# Mutating a minibinder against a MarR family regulator

The target is a MarR family transcriptional regulator from Spirochaetia.

Target sequence: MYTDKNLGEQLLTTLDACNAQIQATFTELLEPYDLTLTEYRALQILWTEDGLASKQLARKLGKEGSSITPMVKSLEEKHFVQRRENPADARSACVFLTEKGKQARIPARTLDGQLLACLKHSGSLQEADLYTLLRLLDKALISLRT

Starting binder: SKANEKFGEDMAEIMKPTMADFAELFPDLGRKLAEAEARAEASGGSEEAMAGVEQVKQDILDAAEFMRIDIKQSNAFYLKMTQ

Predicted structure:
């Protein structure tokens, strides 16, 4: 039973549960590639914009610059990225994809499709519903940030 | 069953981007290998040029491994969803 006086709590609880399940599903799908979800999100940013300074990469991940250092180091140890000194600022390192890091893009579309198939598995959600959900969430984000 | 038919259609759509990415990446890596081998021949087999050939060979193996994992996982996912 849903009422207006509890709508905000219902939204928070439902969004938390959905987010947690989506993240768990992606984490499971990424395991054979030796990638965590955060590492995958970093690669997605670098596939669009290679050679970002660590601070820029952290900002795009919505994180503090110092909080991503262990994750970048892990990607480097796994040979997905390499850090190079910034010629314009020797105190700043830029994160570049290796060839392996570029090739990790090969499974990216399949992983996305597998998540979508999971969401649509019961047949109650159509692709149009997912686009509508994204639009409504985007409106909510705009409202909350202003 | 209709659920299995729908799942099969969804899986076919999932596999299309992988095949396109594979074709794009492998032609480029083949060209890079030919270029690295040409540089090694021109240098008389210098250590640096031969290391370049081995690096491109490793890049090709990495690409093939990602494709193998992608196919294997897609097959496993298909089986899981039909049960």
């Amino acid at each position: 039973m849903y009422t207006d006086k509890n709508l905000g709590e219902q939204l928070l609880t439902t969004l938390d549960a959905c987010n947690a399940q989506i993240q768990a599903t992606f984490t499971e799908l990424l395991e054979p590639y030796d990638l965590t979800l955060t590492e995958y999100r970093a690669l997605q940013i670098l596939w669009t914009e290679d050679g970002l300074a660590s601070k820029q990469l952290a900002r795009k991940l919505g994180k503090e610059g110092s909080s991503i250092t262990p994750m970048v180091k892990s990607l480097e140890e796994k040979h997905f990225v390499q850090r190079r000194e910034n010629p314009a600022d020797a105190r700043s390192a830029c994160v570049f994809l290796t060839e392996k890091g570029k090739q990790a893009r090969i499974p990216a579309r399949t992983l996305d499709g597998q998540l979508l198939a999971c969401l649509k598995h019961s047949g109650s959600l159509q692709e149009a519903d997912l686009y509508t959900l994204l639009r409504l969430l985007d409106k909510a984000l705009i409202s909350l940030r202003t | 069953s209709k659920a299995n038919e729908k799942f099969g259609e969804d899986m076919a759509e999932i596999m299309k981007p992988t095949m396109a990415d594979f074709a794009e990446l492998f032609p480029d890596l083949g060209r890079k290998l030919a270029e690295a081998e040409a540089r090694a021949e021109a240098s008389g087999g210098s250590e640096e040029a031969m290391a370049g050939v081995e690096q491109v060979k490793q890049d090709i193996l990495d690409a093939a491994e990602f494709m193998r994992i992608d196919i294997k996982q897609s097959n496993a996912f298909y089986l899981k969803m039909t049960q």

All structures and binding effects here are computed predictions, not laboratory measurements.

## Thr18 to Ala

Would you expect Thr18 to Ala to help this binder engage the target? No, it should hinder engagement severely.

Thr18, on the binder's first helix, hydrogen bonds to the target's Thr110. Alanine has no hydroxyl to offer, and the variant cannot be placed reliably on the target. That polar link probably helps position the helix.

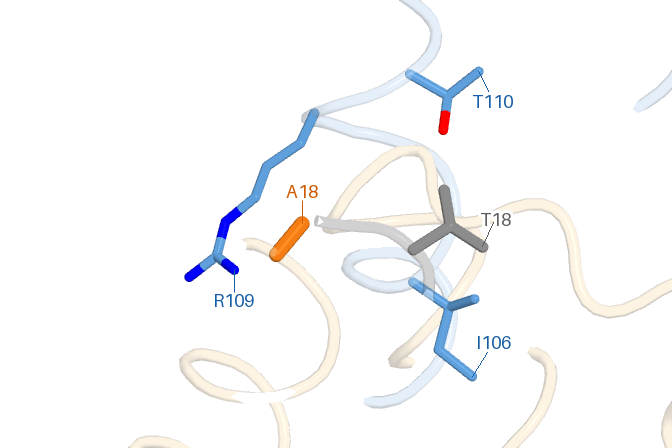
Thr18 to Ala overlaid on the starting pose, with the old side chain gray, the new one orange, and target residues Ile106, Arg109 and Thr110 blue. Here and below, any dashes link polar atoms that lie close in one sampled model; only those that persist from model to model count as bonds in the text.

## Phe77 to Ser

Phe77 to Ser: keep or toss, binding-wise? Toss; predicted binding is far worse.

From the second helix, Phe77 rests against the target's Gln114, Ala117 and Cys118. With serine, no dependable binding arrangement emerges. A small polar side chain presumably leaves bare the surface that the ring covered.

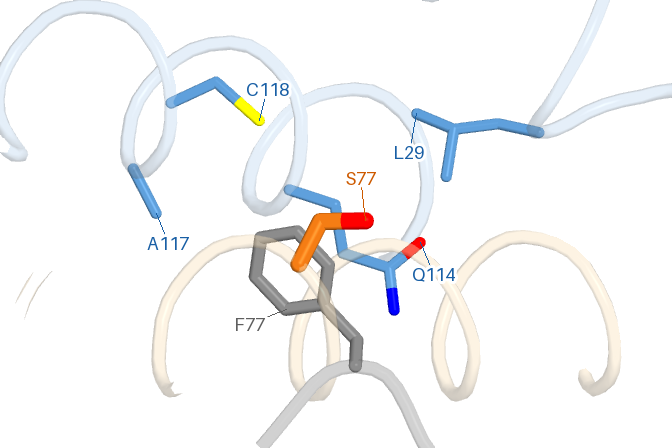
Phe77 to Ser overlaid on the starting pose, near target residues Leu29, Gln114, Ala117 and Cys118.

## Ile14 to Arg, Asp70 to Thr, Phe77 to Asn

Would ordering these three mutations give me a better binder than I have now? No, the prediction is a much worse one.

In the starting design, Ile14 lies against the target's Thr110 and Gly113, while Asp70 touches Pro107 and hydrogen bonds to Thr110. The variant's placement is uncertain. Losing the Phe77 ring again could be enough to explain this, so we learn little about the other two mutations.

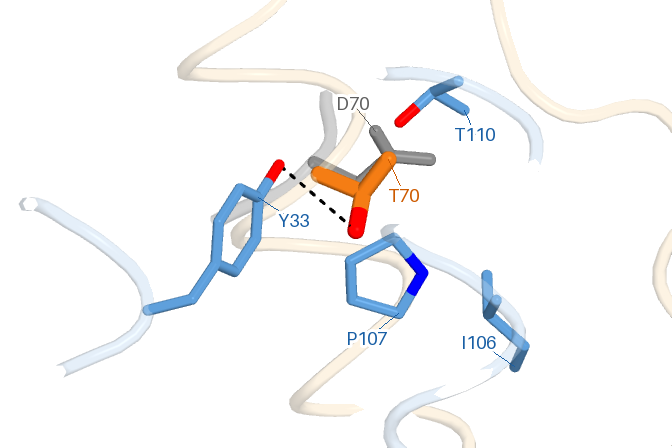
Asp70 to Thr, with target residues Tyr33, Ile106, Pro107 and Thr110.

## Phe66 to Asn

Should Phe66 to Asn help the binder engage? No, it is expected to be a major hindrance.

Phe66, on the second helix, nestles among the target's Tyr33, Phe80, Lys100, Gln103 and Ala104. Aromatic rings and the carbon stretches of long side chains make good company for phenylalanine. Asparagine is probably too small and polar to fill in, and the complex has no convincing arrangement. The starting design remains the running best.

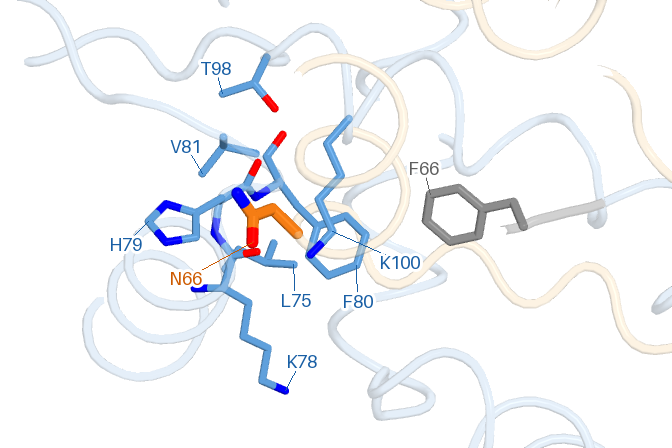
Phe66 to Asn overlaid on the starting pose, near target residues including Phe80, Thr98 and Lys100.

## Ala3 to Glu, Arg68 to Lys, Asp70 to Thr, Thr82 to Val

Keep or toss this set? Keep; predicted binding improves greatly, and all four mutations enter the running best.

Only position 70 touches the target consistently, before or after. Threonine stays against the target's Thr110 but hydrogen bonds to Tyr33 instead. Binder Ser74 gains a hydrogen bond to target Gln114, and binder Met81 reaches Cys118. The binder gives up Lys32's salt bridge to Glu99 and Gln73's bond to the Leu29 backbone.

A neutral threonine may suit this sheltered spot better than a charged aspartate, though no variant isolates its contribution.

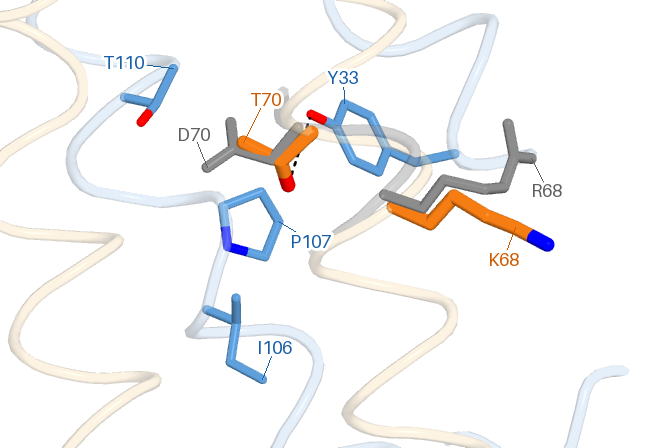
Asp70 to Thr and Arg68 to Lys, with target residues Tyr33, Ile106, Pro107 and Thr110.

## Pro17 to Glu, Thr18 to Ala, Asn75 to Leu

Would ordering this trio get me a better binder? No, a far worse one by prediction.

In the running best, Pro17 only grazes the target's Arg109 and Asn75 has no lasting contact. Thr18, however, hydrogen bonds to Thr110 and the Ile106 backbone. The variant finds no reliable placement, echoing Thr18 to Ala alone and making that mutation the leading suspect.

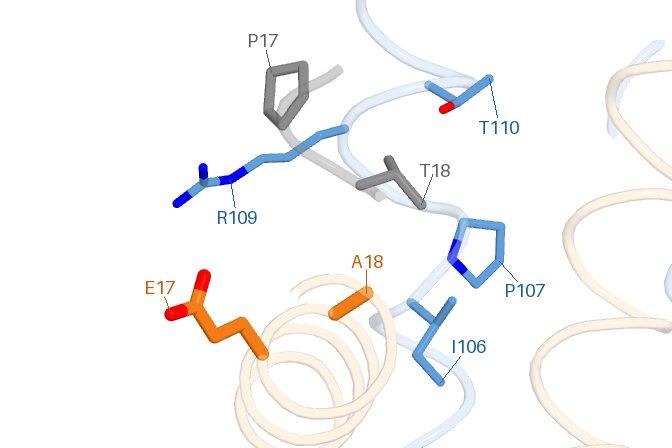
Thr18 to Ala and Pro17 to Glu overlaid on the earlier pose, near target residues Ile106, Pro107, Arg109 and Thr110.

## Met15 to Leu, Leu25 to Met, Phe66 to Tyr, Ile69 to Leu

Would you expect these four mutations to help engagement? No, they should hinder it badly.

Positions 15 and 25 keep their contacts. But Tyr66 loses phenylalanine's hold on the target's Tyr33 and Phe80, and Leu69 loses isoleucine's contact with Pro32. Binder Gln73 now touches Tyr33, while the hydrogen bonds from binder Thr18 to Thr110 and Thr70 to Tyr33 disappear. The fit around Tyr33 seems sensitive even to an added hydroxyl or a shifted branch, although the blame cannot be divided.

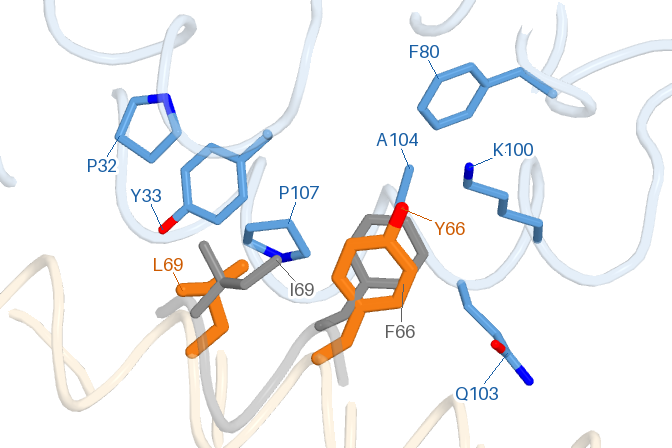
Phe66 to Tyr and Ile69 to Leu, with target residues including Pro32, Tyr33 and Phe80.

## Met15 to Leu, Gln73 to Asn, Met81 to Gln

Are these three a keep or a toss? Toss; modelled binding drops sharply.

Position 15 still just brushes the target's Thr110. Asn73, a carbon shorter than glutamine, keeps touching Pro32 but loses the hydrogen bond to Gln114, as does neighboring binder Ser74. Gln81 hydrogen bonds to the target's His121 but lacks methionine's nonpolar contact with it and Cys118. These losses plausibly outweigh the restored bridge between binder Lys32 and target Glu99.

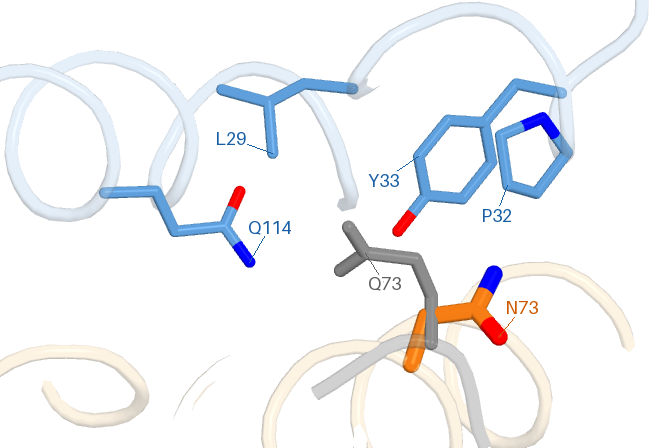
Gln73 to Asn, with target residues Leu29, Pro32, Tyr33 and Gln114.

## Ile14 to Gln, Met15 to Leu, Asp21 to Ser, Gln73 to Asn

If I ordered this variant, would I have a better binder? No, it is predicted to be much worse.

Its position on the target is unresolved, so only the old contacts offer clues. The mutations remove Asp21's salt bridge to the target's Arg109, put a polar group where Ile14 meets Thr110 and Gly113, and again shorten Gln73. Any of these could contribute.

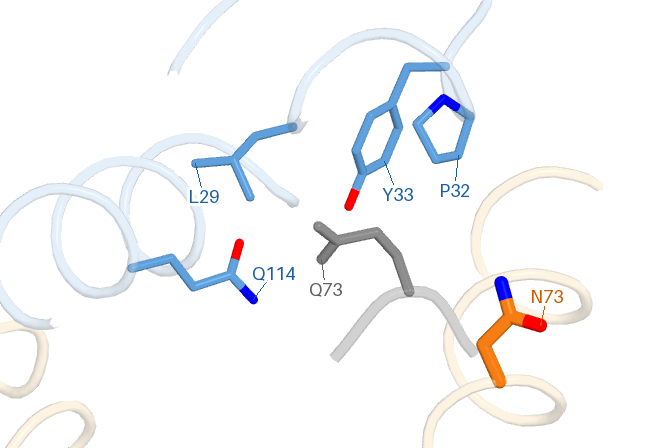
Gln73 to Asn overlaid on the earlier pose, near target residues Leu29, Pro32, Tyr33 and Gln114.

## Pro17 to Leu

Would you expect Pro17 to Leu to help? Yes, it should improve engagement, and it joins the running best.

Leucine settles against the target's Arg109, which proline hardly reached. Binder Ile14 also meets Arg109, Met67 reaches target Ile106, and the Lys32 bridge to target Glu99 returns. Meanwhile, Thr18 lets go of Ile106 and Ser74 of Gln114.

Proline lacks the backbone NH that helices use for hydrogen bonding, so relieving the first helix may matter as much as the new contact.

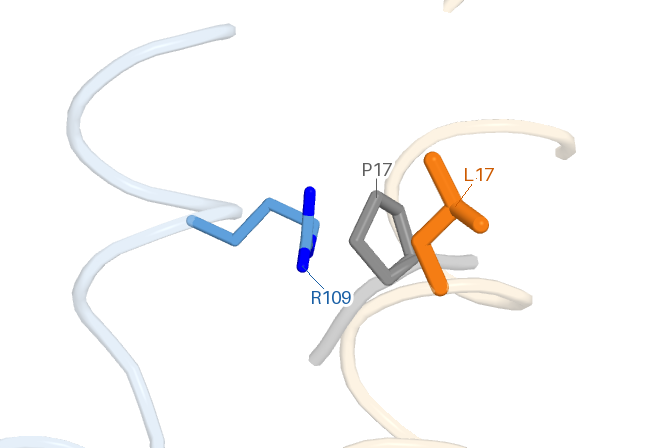
Pro17 to Leu beside the target's Arg109.

## Phe7 to Asp

Phe7 to Asp: keep or toss? Toss; computed binding worsens a great deal.

Early in the first helix, Phe7 leans on the target's Ala117. Aspartate makes no lasting contact, and a charged group is a poor partner for alanine's methyl. Binder Ile14, Met67 and Gln73 also lose their contacts with Gly113, Ile106 and Pro32, respectively, suggesting that the ring steadies more than its own corner.

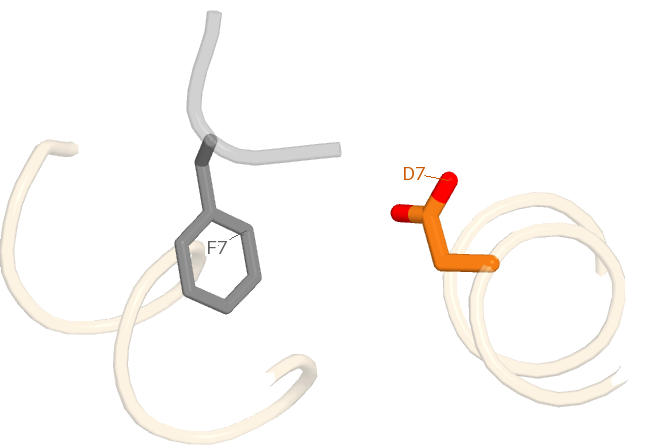
Phe7 to Asp, with the earlier binder overlaid on the variant's pose.

## Ala63 to Glu

Would ordering Ala63 to Glu buy me a better binder? No, the expectation is a far worse one.

Ala63 sits against the target's Gln103, with a backbone hydrogen bond between them. The glutamate variant has no trustworthy placement. A longer side chain may crowd this close approach, and its negative charge could be unwelcome near the target's Glu99.

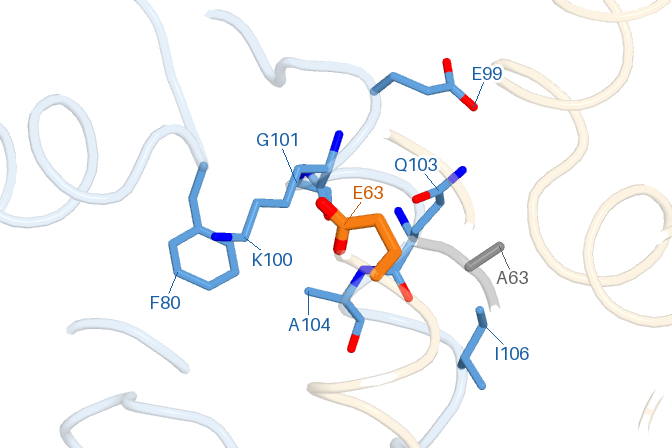
Ala63 to Glu overlaid on the earlier pose, near target residues including Glu99, Lys100 and Gln103.

## Ala63 to Tyr, Phe66 to Leu, Met81 to Phe

Should this combination help engagement? No, it should hinder it.

Tyr63 retains the backbone hydrogen bond to the target's Gln103 but not alanine's snug contact. Leu66 still touches Tyr33 and Gln103 while losing Phe80, Lys100, Ala104 and Ile106. Phe81 keeps methionine's partners, Cys118 and His121. Other contacts shuffle in both directions, but the less complete filling at position 66 is a likely contributor.

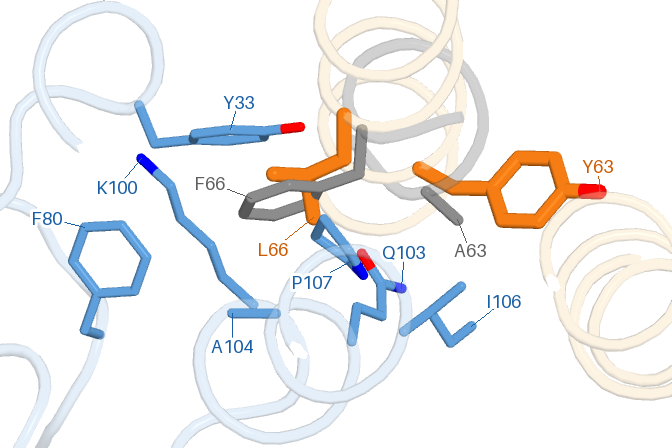
Phe66 to Leu and Ala63 to Tyr, with target residues including Tyr33, Phe80 and Gln103.

## Phe7 to Tyr, Ala63 to Met, Ile69 to Leu, Phe77 to His

For binding, do these four stay or go? They go; the prediction is far worse.

No clear bound arrangement emerges. Histidine puts a smaller, more polar ring where Phe77 covered the target's Leu29, Gln114, Ala117 and Cys118. Methionine adds bulk beside Gln103, and the contacts from binder positions 7 and 69 may suffer too. The individual effects cannot be separated.

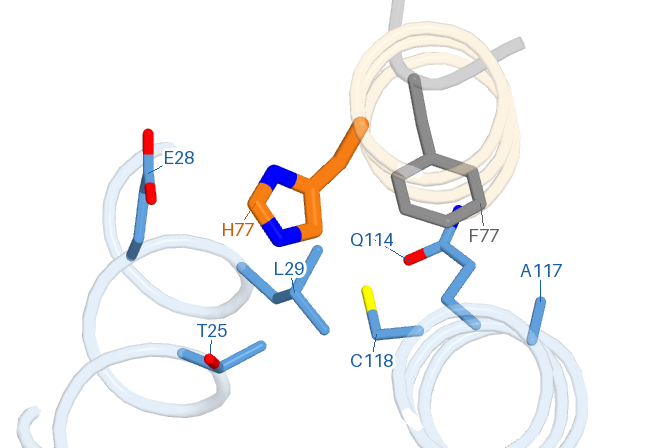
Phe77 to His overlaid on the earlier pose, near target residues including Leu29, Gln114, Ala117 and Cys118.

## Leu17 to Gln, Glu37 to Lys, Leu79 to Lys

Would ordering these give me a better binder than I have now? Yes, a better one is predicted, and all three enter the running best.

None of the new side chains touches the target consistently, and leucine's contact with Arg109 is gone. Instead, binder Glu3 meets the target's His121 and Ser122, and binder Asn4 hydrogen bonds to His121. The binder also loses Ile14's contact with Arg109, Ala63's close fit against Gln103 and Lys32's bridge to Glu99.

The mutated residues' contacts don't explain the gain, which may be indirect. Leucine at position 17 appears dispensable.

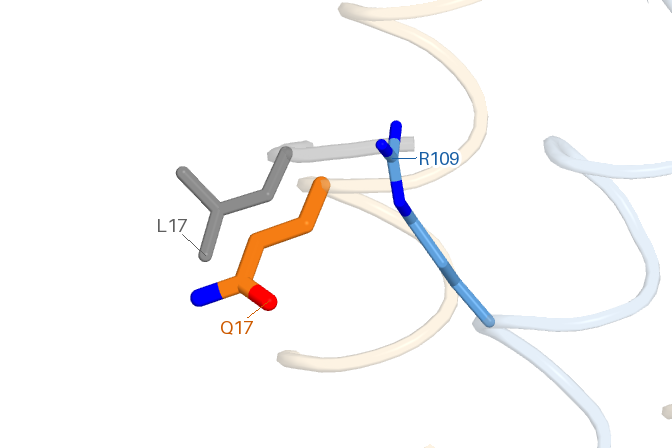
Leu17 to Gln beside the target's Arg109.

## Glu3 to Ile, Asp10 to Glu, Ile69 to Pro, Lys80 to Asn

Would you expect these mutations to help the binder engage? No, they should set it back a long way.

Position 3 leaves the target's His121 and Ser122 for Glu28 and Leu29, and binder Asn4 and Phe7 also lose His121. The salt bridges from binder Asp10 to target Lys120 and binder Lys80 to target Glu28 both vanish. Pro69 still touches Pro32 and Tyr33, but may distort the second helix, whose Thr70 slips off Thr110.

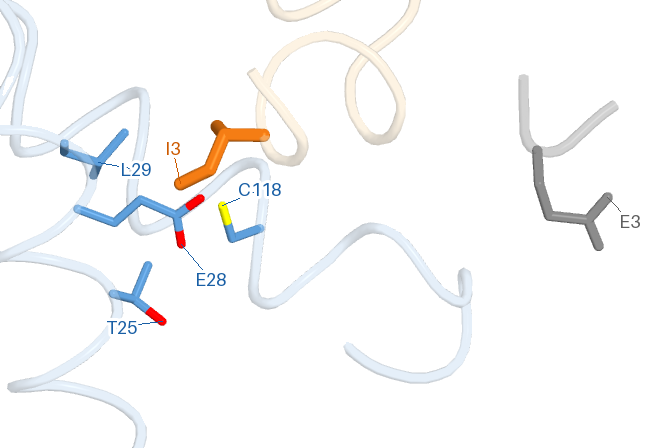
Glu3 to Ile, with the earlier binder overlaid on the variant's pose, near target residues Thr25, Glu28, Leu29 and Cys118.

## The overall best design

The best design carries Ala3 to Glu, Pro17 to Gln (by way of Leu), Glu37 to Lys, Arg68 to Lys, Asp70 to Thr, Leu79 to Lys and Thr82 to Val. It is predicted to bind far better than the start, with a confidently modelled interface.

Final binder: SKENEKFGEDMAEIMKQTMADFAELFPDLGRKLAEAKARAEASGGSEEAMAGVEQVKQDILDAAEFMKITIKQSNAFYKKMVQ

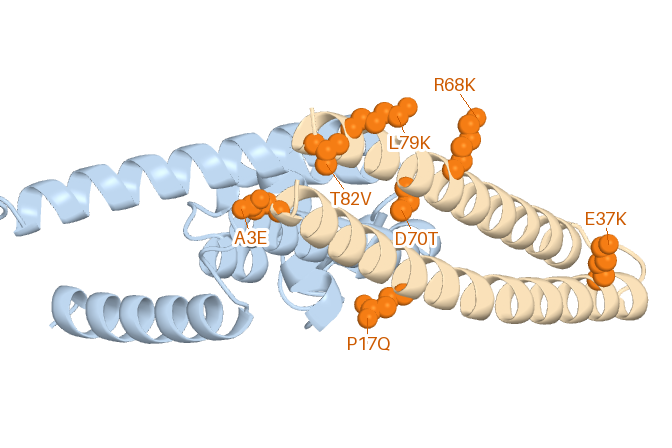
The whole final complex, with the target pale blue, the binder pale orange, and side chains that differ from the start as orange spheres.

## What this target wants from a binder

The predictions favor phenylalanine at three binder positions: 66, against the target's Tyr33 and Phe80; 77, against Leu29 and Gln114; and 7, against Ala117 and His121. Single mutations also support a hydroxyl-bearing Thr18 beside target Thr110, a small Ala63 beside Gln103, and replacing proline at position 17.

Evidence from combined mutations is less direct. It favors nonpolar Ile14, Ile69 and Met81 on the binder, with Thr70 hydrogen bonding to target Tyr33 and Gln73 long enough to reach Gln114. It also favors keeping the salt bridges from binder Asp10, Asp21 and Lys80 to target Lys120, Arg109 and Glu28, respectively.

The predictions argue against trading the phenylalanines for small polar residues, removing Thr18's hydroxyl, enlarging position 63, or assuming that similar side chains are interchangeable around the target's Tyr33.